The surface that this binder covers is mostly a stretch of β-strands, where aromatic and aliphatic side chains lie among polar and charged ones, with loops and helical segments at the margins. It belongs to a DUF3303 domain-containing protein from Cytophagales, and the binder is a nanobody of 120 residues.

The target sequence, which may be one domain of the protein: MDLHTFKQLHQTEQGIRLAQAGHHLADRAEHGCRLQLFAFGDFYAEVWRLVGEERVLFINPFQNPAQLQPWLEAVQLPGEWA

The starting nanobody: EVQLVESGGGLVQPGGSLTLSCAASGSISSIILLAWYRQAPGKKRELVAGIVNGEEPFYMDSVKGRFTISRDNAKNSVYLQMNSLRAEDTAVYYCAALEQDDDGEPTFYWGQGTLVTVSS

Computed backbone of the complex, before any changes:
């Protein structure tokens, strides 16, 4: 399934497809939300949830690697070993 | 671009009530979340309450039963009714909007904040 087709799915179906065939890559927090990053086919998906709730707020599917920047910053460790 | 302006902050006694207002201007056709956040001195900004795309409001446990969020679509405005106020509610309160553009990219917009002080 390509990005265009995925974007046209209802959000509930998007979540089901990610749970079945997505590859969970990372978690991060932003502004009281819990975010999960998935790889799915040739694109990525961010799943946004409110902290403390199971329901999905929205899903951001994307291919533009610029949208990975917050994820790359979140995995940076303080004081990398020399 | 969305602009948000909060008002209604002030000094109130414990047990008192206060209504905060947030007026939005600009294009908000893709707003997913309208929410109130607060930041107490020396603490991180925290989510208080919000409205998801016209769904039922949600509240953090610390304010459930005391605060009520509402929206007036005609005025493009969000309100926070705060009742039974406690000293711990003292903070700068921020209105926020989360927009998802046509490409799905999320952006947070923030107001300047309005101070609420709960003190005798």
């Amino acid at each position: 399934m390509d990005l265009h087709t995925f974007k046209q799915l209802h959000q509930t179906e998007q979540g089901i497809r990610l749970a079945q065939a997505g590859h969970h890559l990372a978690d991060r927090a932003e502004h009281g939300c819990r975010l999960q990053l998935f790889a799915f086919g040739d694109f990525y998906a961010e799943v946004w949830r409110l902290v403390g709730e199971e329901r999905v707020l929205f899903i951001n599917p994307f291919q533009n690697p610029a949208q990975l920047q917050p994820w790359l910053e979140a995995v940076q460790l303080p004081g990398e070993w020399a | 671009e969305v602009q948000l302006v909060e008002s209604g902050g002030g000094l109130v006694q414990p047990g008192g009530s206060l209504t905060l207002s947030c007026a939005a201007s600009g294009s908000i056709s893709s707003i997913i979340l309208l929410a109130w956040y607060r930041q107490a001195p020396g603490k991180k900004r925290e989510l208080v309450a919000g409205i998801v795309n016209g769904e039922e409001p949600f509240y953090m446990d610390s304010v459930k039963g005391r605060f009520t969020i509402s929206r007036d679509n005609a005025k493009n405005s969000v309100y926070l009714q705060m009742n039974s106020l406690r000293a711990e509610d003292t903070a700068v309160y921020y209105c926020a909007a989360l927009e998802q553009d046509d490409d799905g990219e999320p952006t947070f917009y923030w107001g300047q904040g309005t101070l609420v002080t709960v003190s005798s």

Numbering runs sequentially along each chain and follows no antibody scheme. All structures and effects described here come from computation, and none from experiment.

At the start, the binder's CDR3 lies across target Trp48 and Phe58, and CDR1 also touches the latter. CDR2 meets target Leu50, Arg55 and Leu57, while framework residues Tyr37 and Trp110 rest against target His31. Note that each chain has its own Phe58. Every design is made from, and compared with, the current lead, which at first is the starting nanobody.

We begin with Val52Tyr, which pushes predicted binding downward. This CDR2 valine sits against target Leu57, and tyrosine keeps that partner without finding another. The position may suit a compact side chain better than a ring, although the contacts alone do not explain the loss.

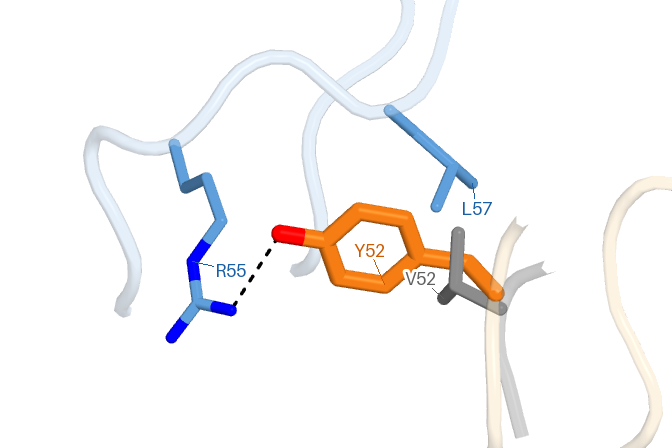
Val52Tyr beside target Arg55 and Leu57, with the old side chain in gray, the new one in orange and target residues in blue. Only one of the repeated predictions is pictured each time, with dashes for its possible hydrogen bonds; the text follows the consensus of the predictions, so the two can differ.

Against the current lead, the Asp102Tyr/Gly104Asn design roughly ties on predicted affinity. In CDR3, Asp102 has no steady partner, whereas tyrosine reaches target Lys7 and Pro61. The backbone hydrogen bond at binder position 104 moves from target Asn60 to Gln67, and binder Gln100 now bonds to Asn60. New contacts need not bring a net gain, and neither mutation is kept.

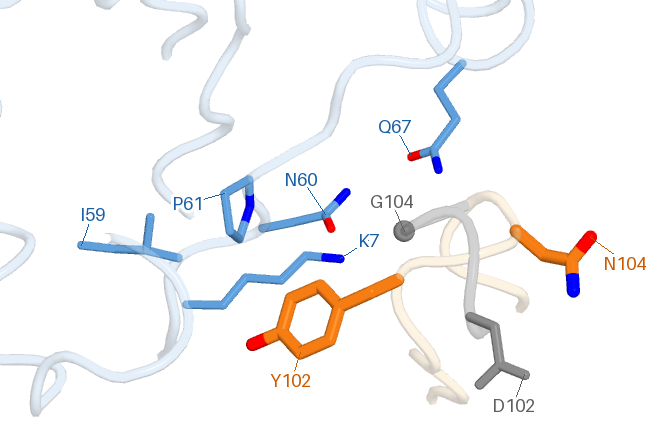
Asp102Tyr/Gly104Asn near target Lys7, Asn60, Pro61 and Gln67, with the old binder laid onto the new pose.

The CDR3 mutation Phe108Asn is predicted to weaken binding greatly. The phenylalanine ring lies against target His31 and Trp48, and a small polar amide is probably a poor substitute beside these rings. The mutant cannot be placed reliably on the target, so its contacts are unknown.

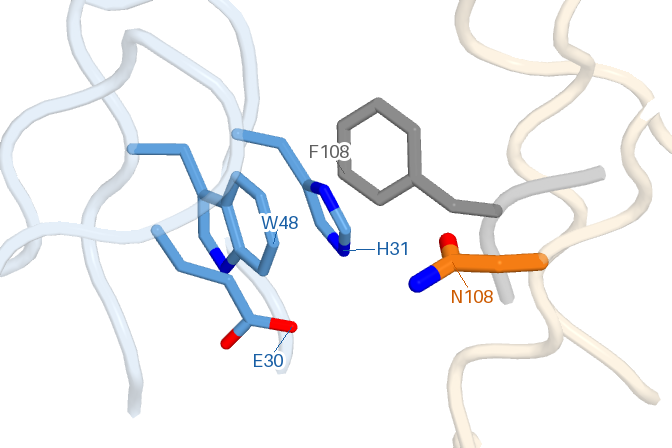
Phe108Asn with target Glu30, His31 and Trp48.

Phe58Leu in the binder's CDR2 leaves the modelled hold on the target about as it was. Both side chains touch target Leu50, which suggests that this hydrophobic contact does not require a ring. The current lead keeps its phenylalanine.

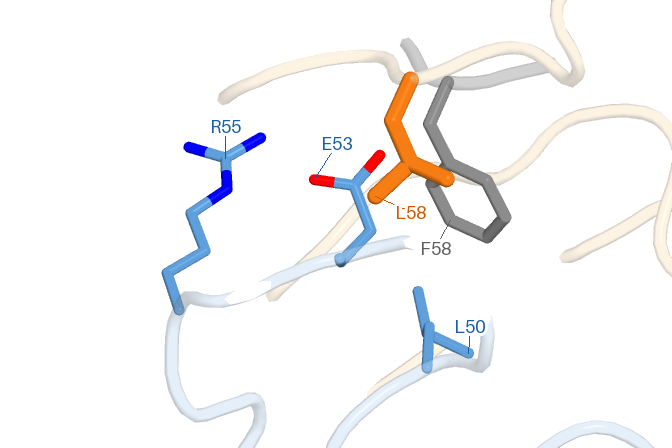
Binder Phe58Leu with target Leu50, Glu53 and Arg55.

Glu105Trp/Phe108Thr pushes computed binding sharply downward. In the current lead, Glu105 leans on target Gln67 and Phe108 on target His31 and Trp48; the mutant has no trustworthy bound arrangement. Losing the ring at 108 is a plausible cause, but this pair cannot apportion the blame.

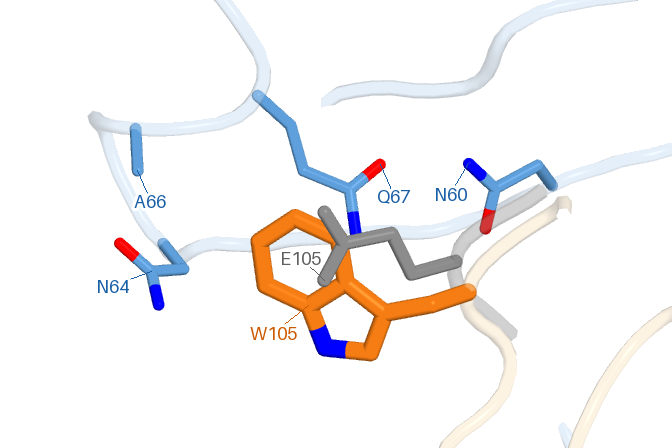
The Glu105Trp mutation of this pair, with target Asn60, Asn64, Ala66 and Gln67.

Compared with the current lead, the Phe58Val/Phe108Ala design loses on predicted affinity. It shrinks both the side chain facing target Leu50 and the one facing target His31 and Trp48. Less buried hydrophobic surface is a reasonable inference, though the mutant's placement is too uncertain to confirm it.

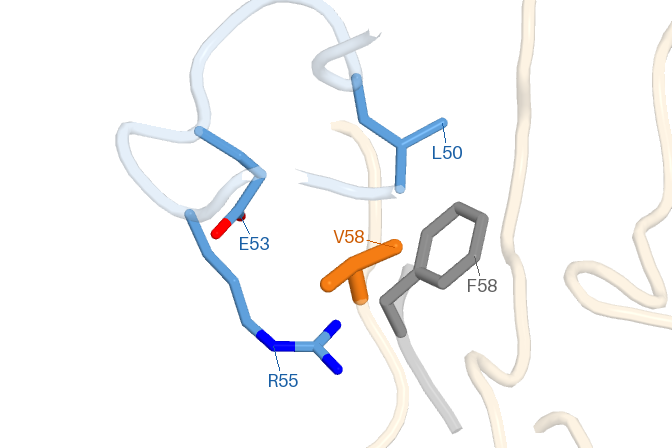
The binder's Phe58Val mutation, with target Leu50, Glu53 and Arg55.

Pro106Glu, in CDR3, is expected to weaken binding. Proline rests on target Trp48 and Phe58. Glutamate keeps the Trp48 contact and hydrogen-bonds to Trp48 and Asn60, but leaves Phe58 and brings its negative charge close to target Glu46. Elsewhere, binder Asp61 nears target Glu53. Repulsion and the cost of stripping water from a carboxylate probably outweigh the new bonds.

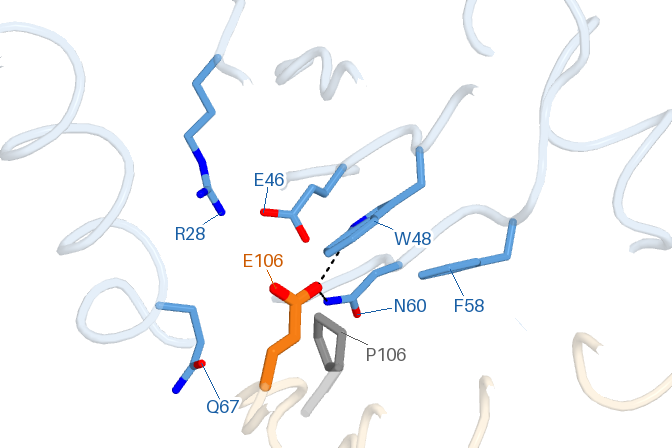
Pro106Glu among target Glu46, Trp48, Phe58 and Asn60.

Glu105Asn leaves the binder's predicted grip essentially unchanged. Either residue lies against target Gln67, so the negative charge seems to matter little here. The starting nanobody remains the current lead.

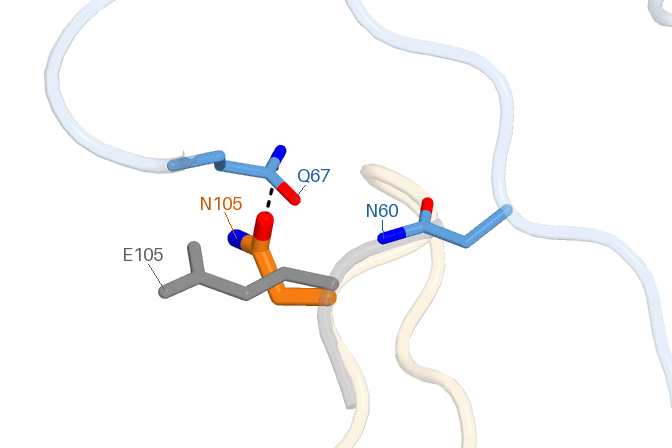
Glu105Asn with target Asn60 and Gln67.

Phe108Thr on its own drives predicted binding steeply downward. The ring that meets target His31 and Trp48 is gone, and no dependable complex emerges. This mutation is therefore enough to account for the earlier Glu105Trp/Phe108Thr result, which tells us little about tryptophan at 105.

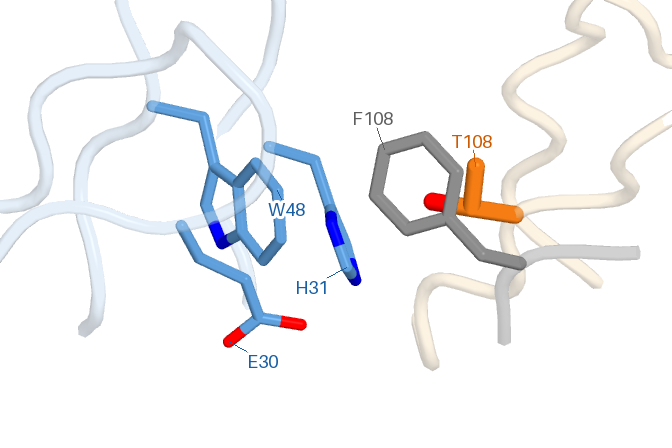
Phe108Thr with target Glu30, His31 and Trp48.

Against the current lead, the Gln100Lys/Phe108Trp design wins on predicted affinity. Trp108 preserves the contacts with target His31 and Trp48 and adds a hydrogen bond to target Glu30; its indole carries an NH donor that phenylalanine lacks. Meanwhile, binder position 100 gives up contact with target Phe58, and the lysine only grazes target Asn60. The tryptophan looks the likelier contributor, but this design cannot separate the two. Both mutations are carried forward.

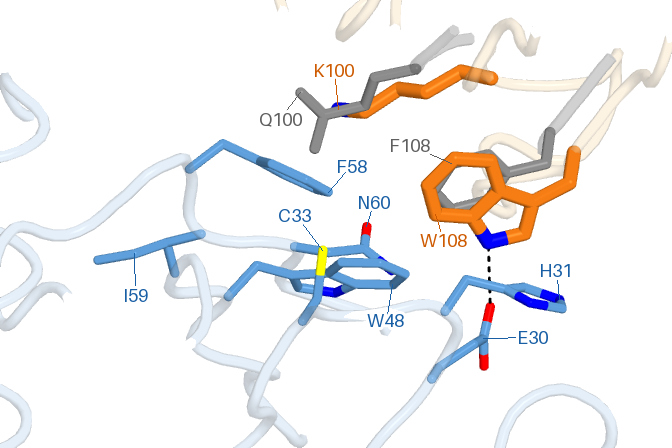
Gln100Lys/Phe108Trp with target Glu30, His31, Trp48, Phe58 and Asn60.

The CDR3 mutation Pro106Leu strengthens modelled binding. Proline here touches target Trp48, Phe58 and Asn60, and leucine keeps Trp48 and Asn60. Backbone hydrogen bonds appear from binder Glu56 to target Arg55 and from binder Gly104 to target Asn60, although binder Asp61 approaches the like charge of target Glu53. Leucine may free the loop to settle while staying nonpolar, unlike the glutamate tried earlier. It joins the current lead.

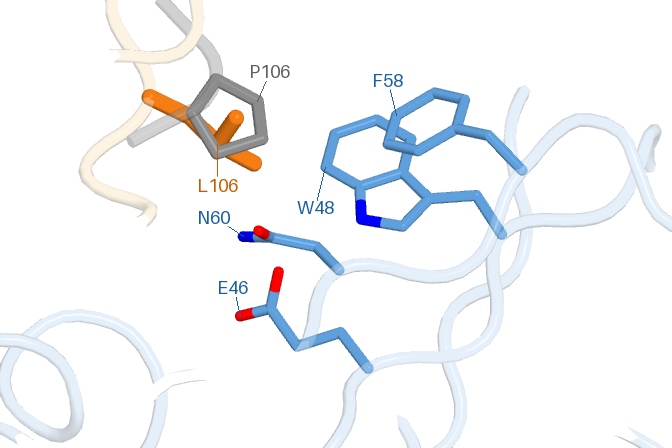
Pro106Leu among target Glu46, Trp48, Phe58 and Asn60.

Trp108Phe leaves the predicted hold on the target looser. Phenylalanine still meets target His31 and Trp48, but the hydrogen bond to Glu30 disappears, and binder Leu98 loses touch with target Trp48. This reversal isolates position 108 and shows that tryptophan itself contributes, plausibly through both its donor and its broader ring. Trp108 stays.

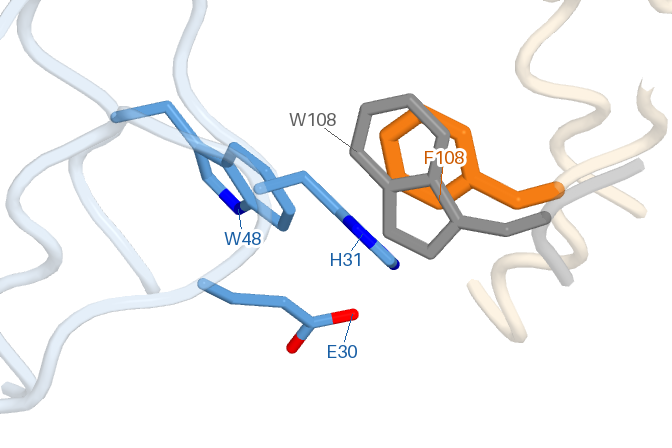
Trp108Phe with target Glu30, His31 and Trp48.

Glu105Ser/Trp108Asp pushes expected binding downward. Serine trades the packing against target Gln67 for a backbone hydrogen bond to it. Aspartate retains target His31 but loses Trp48 and Glu30, and an acid is an unlikely partner for that glutamate. The result fits a need for an aromatic residue at 108, though serine's share is unknown.

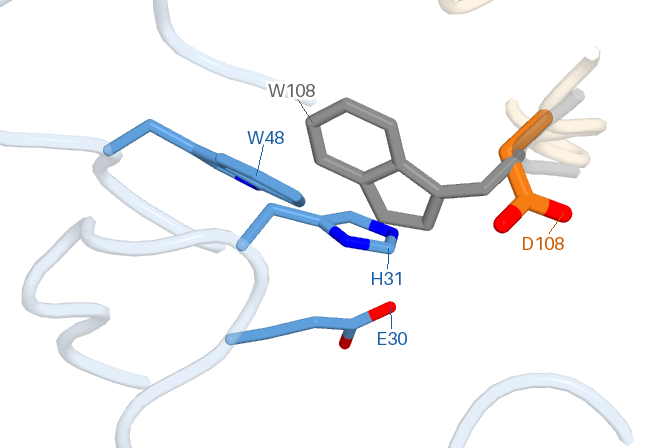
The Trp108Asp mutation of this pair, with target Glu30, His31 and Trp48.

Set beside the current lead, the Glu105Ile design wins on computed affinity. Where glutamate touches only target Gln67, isoleucine also reaches Asn64 and Ala66, where a loop meets a helix. Binder Asp103 now touches and hydrogen-bonds to target Asn64, and a backbone bond to target Gln67 passes from binder Gly104 to Leu106. Since asparagine made little difference, added nonpolar surface seems a better explanation than the removal of charge. Ile105 is kept.

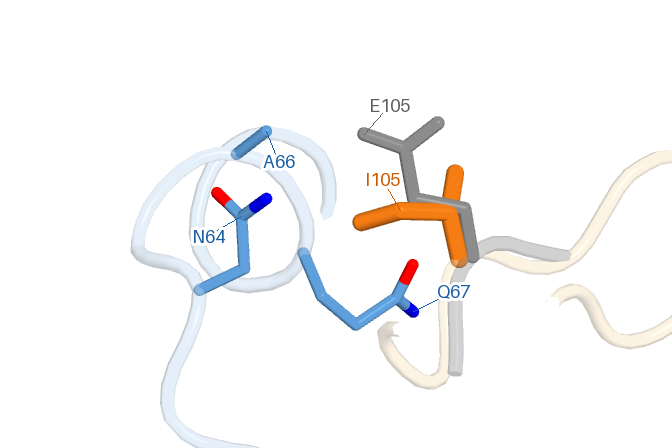
Glu105Ile with target Asn64, Ala66 and Gln67.

Leu98Pro, near the base of CDR3, is predicted to weaken binding severely. Leucine spans target Trp48 and Phe58, while proline reaches only Phe58. The hydrogen bonds from binder Trp108 to target Glu30 and from binder Asp103 to target Asn64 also vanish, and a new salt bridge between binder Lys64 and target Glu53 does not compensate. Proline restricts the backbone and lacks an amide hydrogen, so it may distort the whole loop.

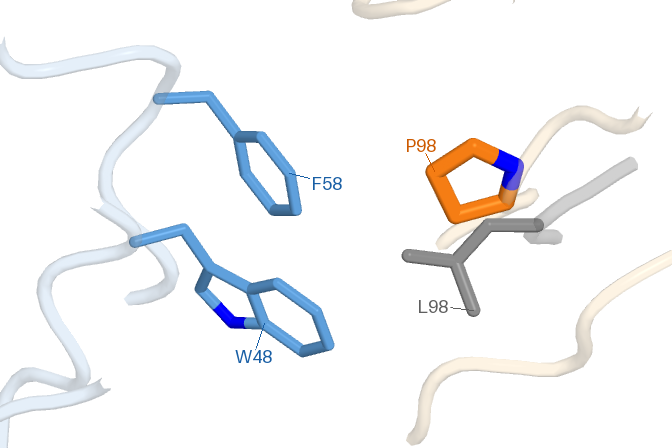
Leu98Pro with target Trp48 and Phe58.

Val52Trp leaves the modelled grip far looser. In the current lead, valine contacts target Leu57 and Phe58. Tryptophan keeps both and even hydrogen-bonds to the Leu57 backbone, but binder Glu56 loses its bond to target Arg55, and binder Asp103 parts from target Asn64. Taken with the tyrosine result, this suggests that a bulky ring here disturbs the fit elsewhere.

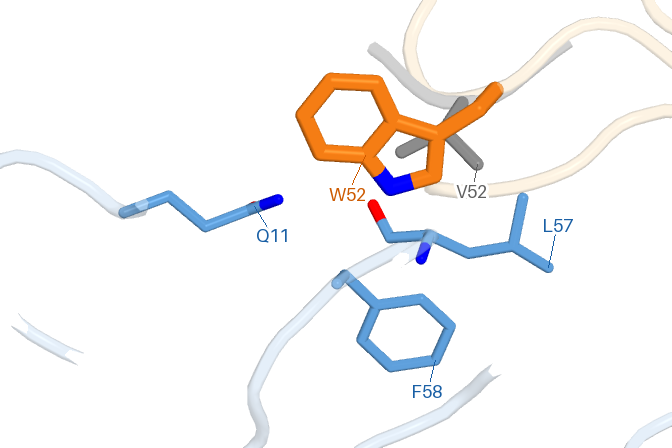
Val52Trp with target Gln11, Leu57 and Phe58.

Basically, Lys100Arg moves predicted binding neither up nor down. Lysine only brushes target Ile59 and Asn60, whereas arginine hydrogen-bonds to the Ile59 backbone. That bond may simply replace one to water. Lys100 remains in place.

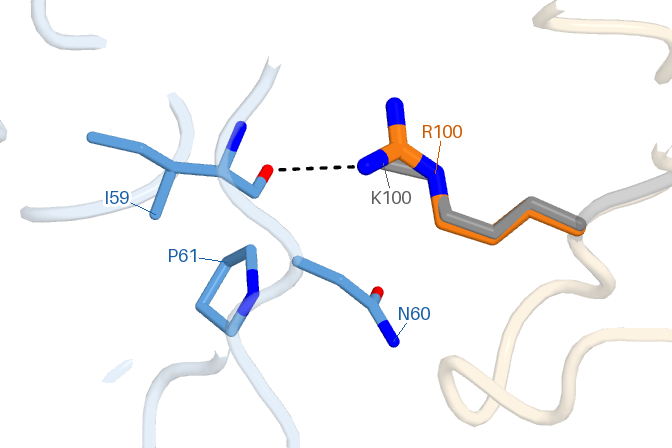
Lys100Arg with target Ile59, Asn60 and Pro61.

Against the current lead, the Ile105Trp design comes out about level on predicted affinity. Tryptophan covers target Ala66 and Gln67, but both it and binder Asp103 lose target Asn64. In exchange, the backbones of binder Asp103 and Gly104 bond to target Gln67. This position appears to accept hydrophobic side chains of quite different sizes, and isoleucine is retained.

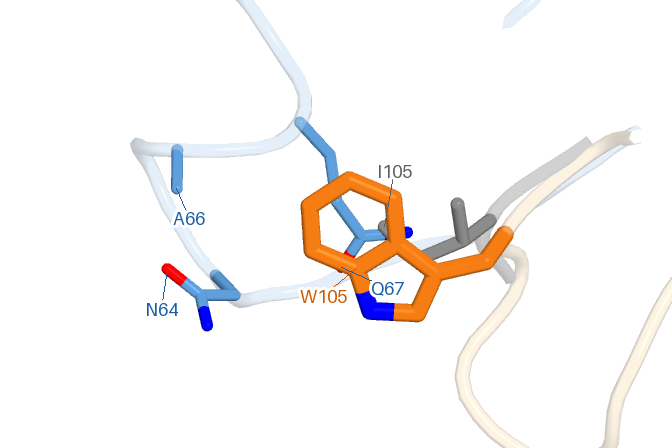
Ile105Trp with target Asn64, Ala66 and Gln67.

The CDR2 pair Phe58Tyr/Tyr59Ile in the binder is expected to weaken binding greatly. Binder Phe58 lies on target Leu50 and Leu57, whereas tyrosine meets Leu50 and Glu53. Binder position 59 has no steady partner before or after. Binder Leu47 replaces Met60 against target Leu50, binder Val52 loses target Phe58, and binder Asp103 loses its bond to target Asn64. The added hydroxyl may fit poorly, or the isoleucine may change how CDR2 is supported; the pair leaves this open.

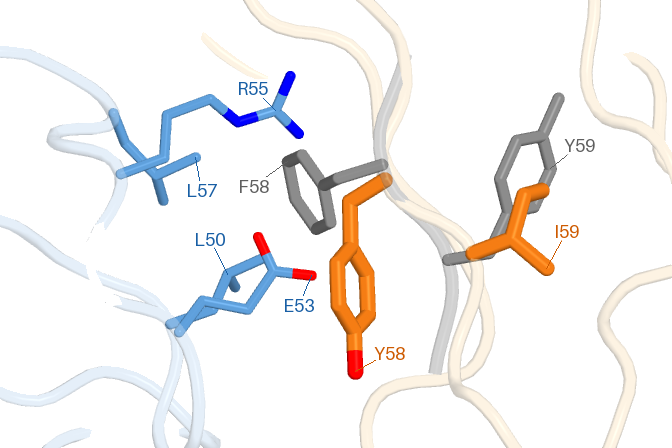
Binder Phe58Tyr/Tyr59Ile with target Leu50, Glu53, Arg55 and Leu57.

The best design of the series is thus Gln100Lys/Glu105Ile/Pro106Leu/Phe108Trp. It is predicted to bind far better than the starting nanobody, and its interface is modelled with moderate confidence.

Its sequence: EVQLVESGGGLVQPGGSLTLSCAASGSISSIILLAWYRQAPGKKRELVAGIVNGEEPFYMDSVKGRFTISRDNAKNSVYLQMNSLRAEDTAVYYCAALEKDDDGILTWYWGQGTLVTVSS

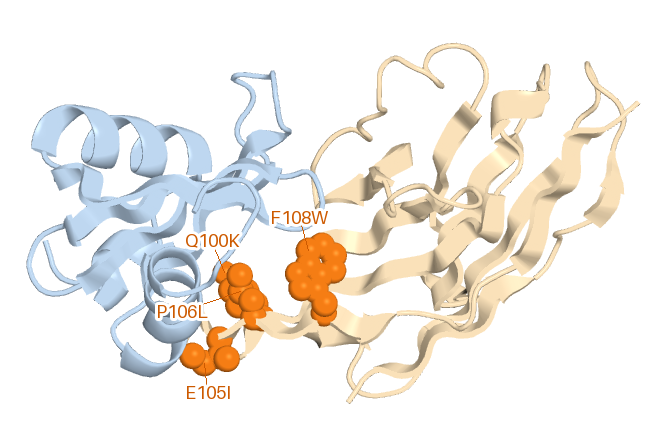
The whole final complex, with the target in pale blue, the binder in pale orange and side chains that differ from the start as orange spheres.

What does this target want from a binder? The predictions favor a CDR3 that lays nonpolar side chains over the strands and the neighbouring helix. Binder position 108 calls for an aromatic ring against target His31 and Trp48, preferably tryptophan, which also bonds to target Glu30. Leucine is favored at 98, across target Trp48 and Phe58, and at 106, beside target Trp48 and Asn60. Position 105 does best with a hydrophobic residue, isoleucine or tryptophan, against target Ala66 and Gln67, while 100 takes lysine or arginine about equally well. In CDR2, the predictions favor a compact valine at 52 beside target Leu57, and phenylalanine at 58 against target Leu50, with leucine comparable in the starting nanobody.

They disfavor small or polar replacements for the ring at binder position 108, an acid at 106 near target Glu46, proline at 98, bulky rings at 52, and the Phe58Tyr/Tyr59Ile combination. An extra hydrogen bond is no guarantee of better predicted binding here, and seems most useful when the surrounding hydrophobic fit is preserved.